The target is a hydroxymyristoyl-ACP dehydratase from a Verrucomicrobiota bacterium.

Target sequence: MVILDEMFAALLEWRKDCQLTGIRTVKFLAPLKPEQPFTICFSASRDRPGEVNFCCRVEDRIIVEGRLEVCWETQ

Starting nanobody, numbered sequentially rather than by an antibody scheme: QVQLQESGGGLVQAGGSLRLSCAASGSDIDVALMGWYRQAPGKQREFVAISGERNTVYAGSVKGRFTISRDNAKNTVYLQMNSLEPEDTAVYYCNVITKSGQYWGQGTQVTVSA

In silico complex, binder last:
């Protein structure tokens, strides 16, 4: 799953103070075709401060989405 | 339909090593992620390591001591645990994510004595 490998790398670029502490859910909504470009997006959860939402988009369609558990501490 | 079989836990003295294994089997396996979590008595379950196809992520507390690896031909993930400390004592759970869902093993006990 190239998408999920790229998600790990992108998380560190999104927030340096964010450390992955788990994956709560991943939903695969549509397949990714070979060589098809995609974008990884993150947003902090307003209702669950230890969670970050992510999605993978192809041409403004969400093809994968999920919820991550994170720690915001610098130590 | 994915079944997980965990093995490799046990009792070990501090400074020792253990290797955990988790084999995934079933029909329509398309494994995206394989990983390990652990839960010590009275604590919440915590992340240990996750492996994608090319990348791995470790919890800070195990980095440099634990190594996750995969044998994709056997749909098996391993956790090599070196330099074990009493704080590593926990039930270790295999976690597998496929396109059809997320699956958990039954847990294997690891006990590290001083």

All structures and outcomes here are computed predictions, with no binding measurements behind them.

Q: The first round makes p.Arg54Pro/p.Thr98Leu, in the binder's CDR2 and CDR3. How does it fare?

A: It ranks worse than the starting design. The backbone of Arg54 hydrogen-bonds to target Asp5, while Thr98 only grazes target Phe28. Proline lacks a backbone NH and might disrupt that bond, but the variant cannot be placed reliably, and neither mutation is tested alone.

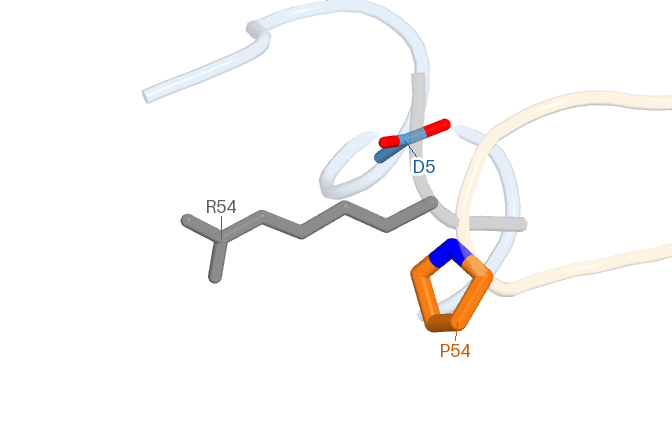
The p.Arg54Pro site beside target Asp5, with the old side chain gray, the new one orange and the target blue. Only one of the repeated predictions is pictured each time, with dashes for its possible hydrogen bonds; some don't hold up in repeat predictions, and the text doesn't count them.

Q: What does p.Leu33Asp/p.Ile97Val do, in CDR1 and CDR3?

A: This pair ranks worse, and its placement is uncertain. Leu33 originally rests against target Leu4 and Phe8, and Ile97 against target Ile23 and Val26. Burying a charge among those hydrophobic residues is probably costly, and the shorter valine may also give up packing.

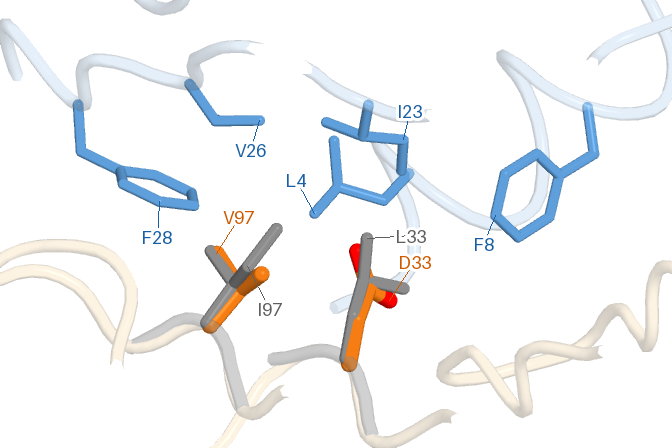
The p.Leu33Asp/p.Ile97Val variant laid onto the earlier pose, with target Leu4, Phe8, Ile23, Val26 and Phe28.

Q: How about p.Arg54Asp alone?

A: It ranks worse, so the starting design remains the running best. No dependable pose emerges to show what becomes of the backbone bond to target Asp5. Repulsion between the two aspartates is a plausible cause.

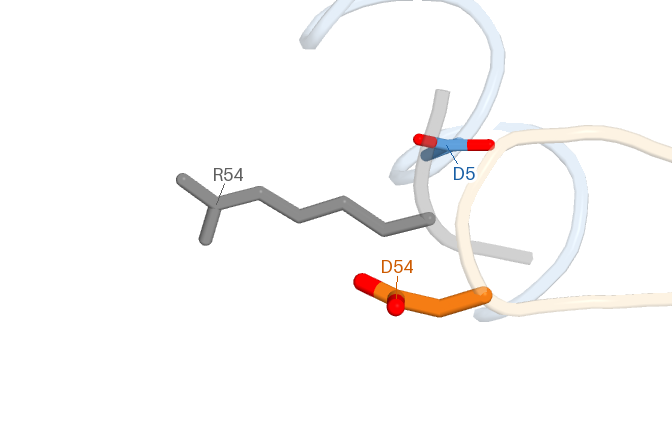
The p.Arg54Asp site beside target Asp5.

Q: What comes of p.Ile50Phe/p.Asn55Arg, both in CDR2?

A: The design ranks better and becomes the running best. Phe50 keeps isoleucine's contacts with target Phe8 and Ile23 and also reaches Leu20, suggesting that the ring fills this hydrophobic patch more fully. Arg55 gives up some of asparagine's hydrogen bonding to target Asp5, but keeps the bond from its own backbone and extends its packing to target Ala9. Nearby, binder Glu53 meets target Val2 and no longer sits close to Asp5's like charge. Either mutation could supply the gain.

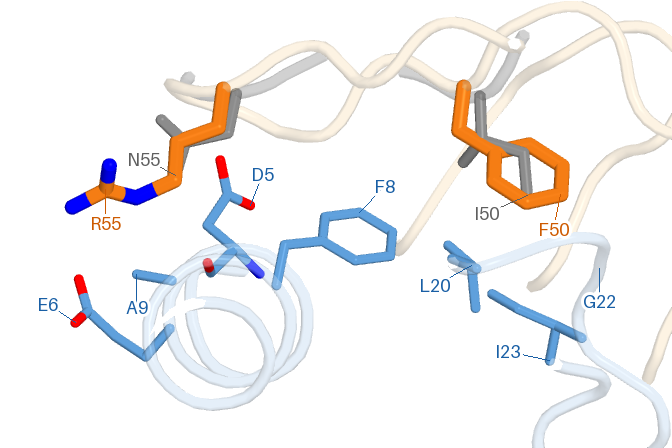
The p.Ile50Phe/p.Asn55Arg sites with target Asp5, Phe8, Ala9, Leu20 and Ile23.

Q: Where does p.Val57Pro, further along CDR2, land?

A: It ranks about level with the running best and is not kept. Valine and proline, both small and nonpolar, each lie against target Phe8.

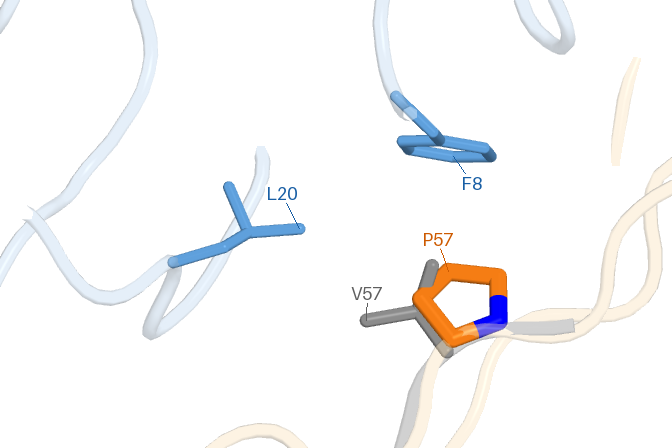
The p.Val57Pro site with target Phe8 and Leu20.

Q: What happens with p.Ile29Val/p.Phe50Ile, a CDR1 change plus a reversion?

A: The result ranks worse. Binder position 29 makes no lasting target contact with either side chain, whereas Ile50 loses the ring's reach to target Leu20. That points to Phe50 as useful, although an indirect effect of Val29 remains possible.

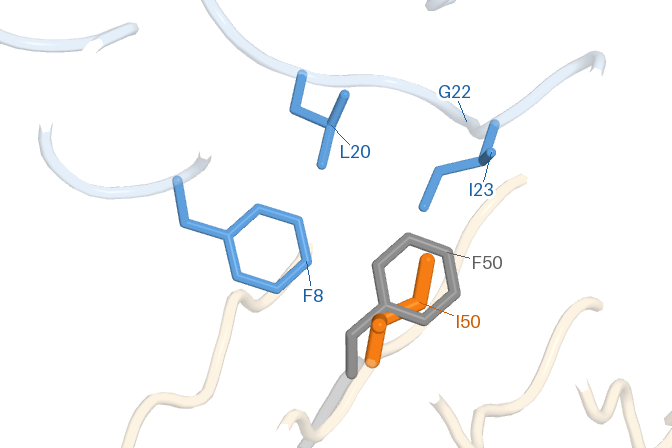
The p.Phe50Ile site with target Phe8, Leu20, Gly22 and Ile23.

Q: How does p.Gly52Arg/p.Lys99Val, in CDR2 and CDR3, compare?

A: It ranks far worse, with no trustworthy pose. In the running best, Gly52 just brushes target Asp5, and Lys99 lies along target Met1 and Phe28. Arginine may be too bulky for glycine's space, but valine's share of the loss is unknown.

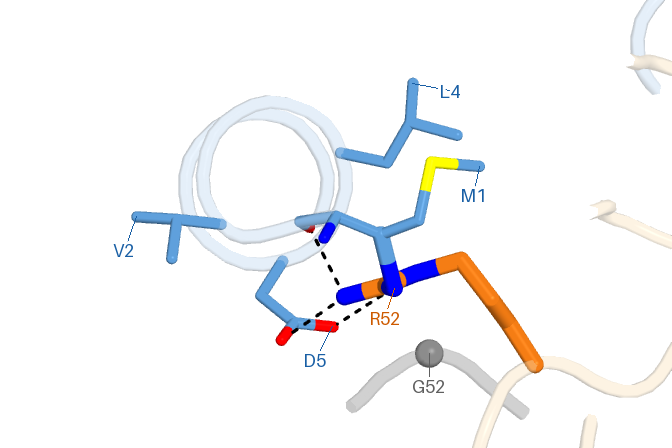
The p.Gly52Arg site with target Met1, Val2, Leu4 and Asp5.

Q: And p.Phe50Ile/p.Lys99Tyr?

A: A worse ranking follows. Tyr99 retains lysine's contacts with target Met1 and Phe28, while Ile50 again falls short of target Leu20. Binder Gln102 also loses its hydrogen bond to the backbone of target Arg24. The reversion is a likely contributor, and tyrosine does not make up for it.

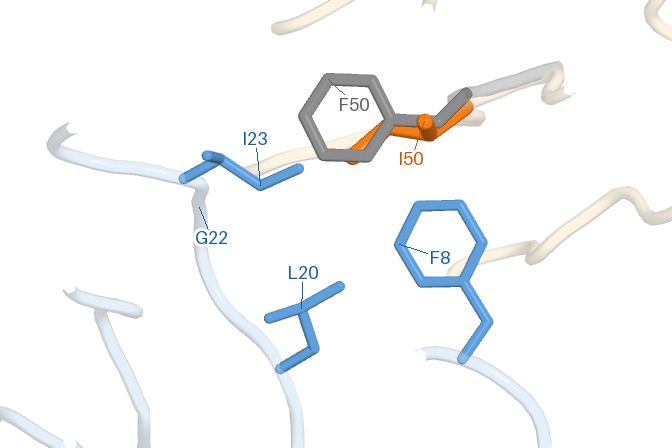
The p.Phe50Ile site among target Phe8, Leu20, Gly22 and Ile23.

Q: What is the effect of p.Glu53Lys/p.Thr98Leu, which reverses a CDR2 charge?

A: The variant ranks worse. Lysine might seem a natural neighbor for target Asp5, and it keeps the backbone bond there. However, it loses glutamate's hydrogen bond to the backbone of target Met1, and leans on Met1 instead of Val2. Leu98, like threonine, hardly reaches target Phe28. The lost bond may matter more than the charge, though the mutations are not separated.

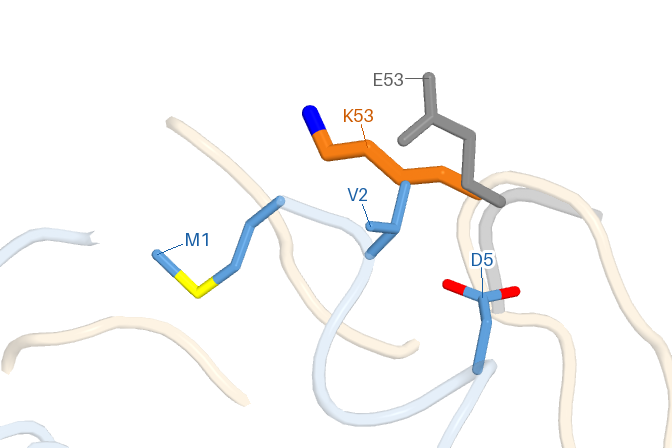
The p.Glu53Lys site with target Met1, Val2 and Asp5.

Q: What does p.Leu33Ala do in CDR1?

A: It ranks worse. Leucine sits against target Leu4 and Phe8, whereas alanine only skims Leu4. Binder Ile97 picks up contact with Leu4, but binder Phe50 loses target Leu20. Since this single mutation adds no charge, hydrophobic bulk itself appears to matter at position 33.

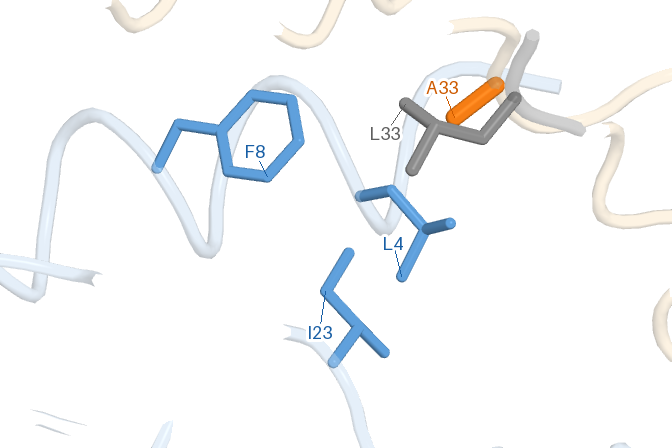
The p.Leu33Ala site with target Leu4, Phe8 and Ile23.

Q: How does the round with p.Gly52Ser/p.Thr98Val turn out?

A: The pair ranks worse. Unlike glycine, Ser52 hydrogen-bonds to target Asp5 and touches Phe8, while Val98 stays at the fringe of target Phe28. Binder Arg54 gains a salt bridge to Asp5, but binder Arg55 loses its backbone bond to that residue, and binder Glu53 brings a like charge near it. These mixed changes do not clearly explain the result or assign it to either mutation.

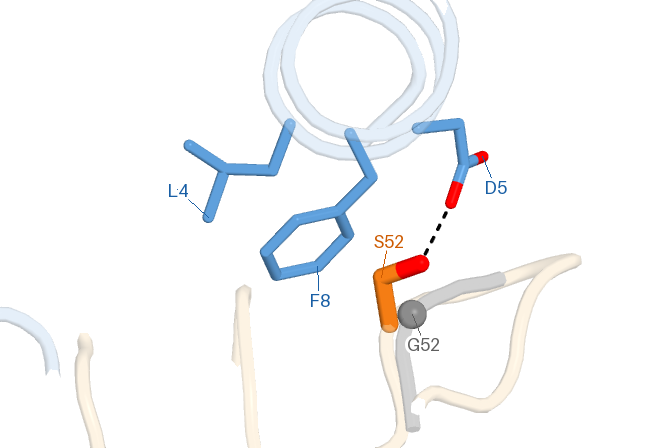
The p.Gly52Ser site with target Leu4, Asp5 and Phe8.

Q: What about p.Gly52Ala by itself?

A: This one ranks better, and Ala52 joins Phe50 and Arg55 in the running best. Where glycine scarcely met target Asp5, the added methyl group nestles against both Asp5 and Phe8. It probably fills a small gap without bringing a polar group that needs a partner. The gain comes even though binder Glu53 again lies near Asp5's negative charge.

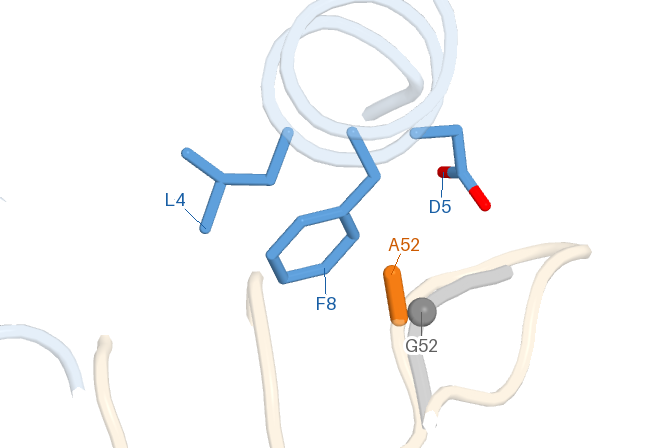
The p.Gly52Ala site with target Leu4, Asp5 and Phe8.

Q: Where does p.Lys99His, in CDR3, leave the design?

A: The ranking is essentially unchanged, so lysine stays. Histidine covers the same target residues, Met1 and Phe28, which suggests that this contact depends more on packing than on lysine's charge.

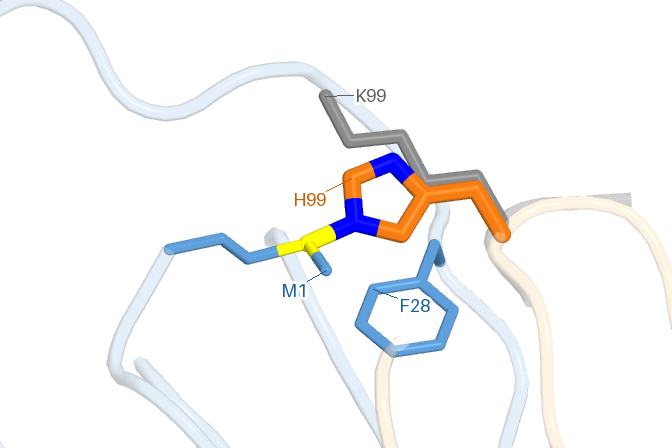
The p.Lys99His site with target Met1 and Phe28.

Q: What follows from p.Arg55Gln in CDR2?

A: Glutamine ranks worse. In the current running best, Arg55 stretches across target Asp5, Phe8 and Ala9 and hydrogen-bonds to Asp5's backbone. Gln55 keeps only its packing against Asp5 and the bond from its own backbone. Arginine's length seems to suit this target helix.

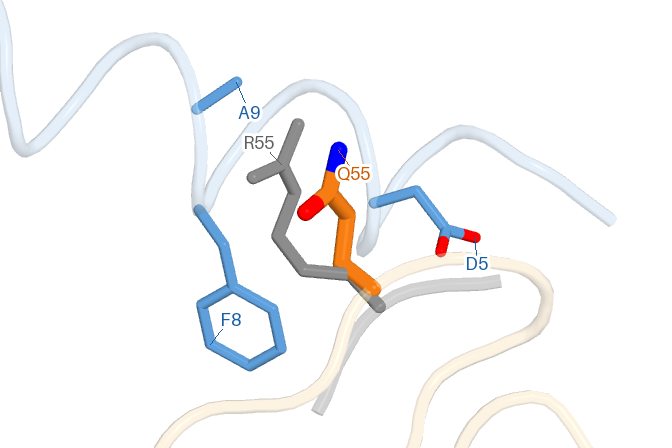
The p.Arg55Gln site with target Asp5, Phe8 and Ala9.

Q: How does p.Val57Asn/p.Ile97Thr, in CDR2 and CDR3, perform?

A: It ranks far worse. Asn57 still touches target Phe8 and adds a hydrogen bond to the backbone of target Leu20, but Thr97 nearly loses isoleucine's contact with target Ile23 and Val26. Binder Leu33 leaves target Leu4, and the binder's framework Tyr37 loses both its packing against target Gly22 and its bond to Ile23's backbone. New polar contacts apparently fail to offset these losses, though neither mutation can be blamed alone.

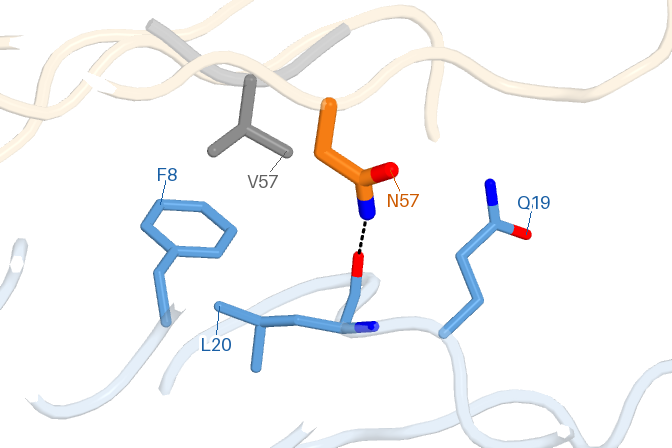
The p.Val57Asn site with target Phe8, Gln19 and Leu20.

Q: What results from p.Val57Pro/p.Lys99Leu?

A: The combination ranks better, and both mutations are kept. Pro57 preserves the contact with target Phe8, and Leu99 those with target Met1 and Phe28. The binder's framework Phe47 gains a backbone-to-backbone hydrogen bond with target Thr21. Leucine plausibly suits its nonpolar neighbors better than lysine does. Proline alone made no clear difference in an earlier design, so the gain may come from leucine or from the pairing.

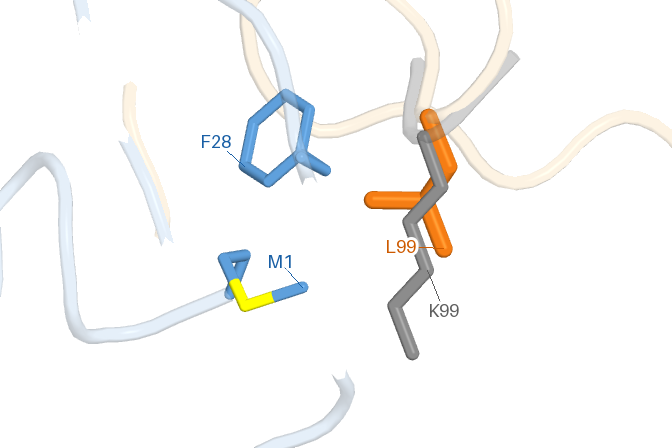
The p.Lys99Leu site with target Met1 and Phe28.

Q: Which design is best overall?

A: The one carrying p.Ile50Phe/p.Gly52Ala/p.Asn55Arg/p.Val57Pro/p.Lys99Leu. It ranks far better than the start, and its interface is predicted with moderate confidence.

Final sequence: QVQLQESGGGLVQAGGSLRLSCAASGSDIDVALMGWYRQAPGKQREFVAFSAERRTPYAGSVKGRFTISRDNAKNTVYLQMNSLEPEDTAVYYCNVITLSGQYWGQGTQVTVSA

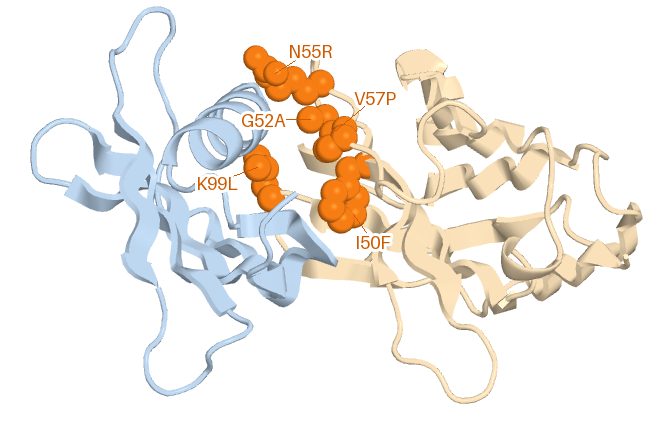
The whole final complex, with the target pale blue, the binder pale orange and side chains that differ from the start as orange spheres.

Q: What does this target want from a binder?

A: The predictions favor hydrophobic cover around target Phe8, Leu20 and Ile23, extending to Val26, Phe28 and Met1. On the binder, that means leucine's bulk at 33, an aromatic ring at 50, a small alanine at 52 and isoleucine at 97. Position 57 accepts valine or proline, and proline does best paired with leucine at 99.

The favored models also hold target Asp5 through the backbone of binder residues 53 to 55, with a long arginine at 55 reaching target Ala9. Binder Glu53, Phe47, Tyr37 and Gln102 hydrogen-bond to the target backbone at Met1, Thr21, Ile23 and Arg24, respectively.

The predictions disfavor aspartate at binder position 54, alanine at 33 and glutamine at 55. Less certainly, because the evidence comes from paired mutations, they argue against shrinking Phe50 or Ile97, putting a bulky or polar residue at 52, reversing the charge at 53, placing proline at 54 or replacing Thr98. Extra hydrogen bonds do not guarantee a better ranking, and the favored designs add well-fitted nonpolar surface while preserving the backbone bonds to target Asp5.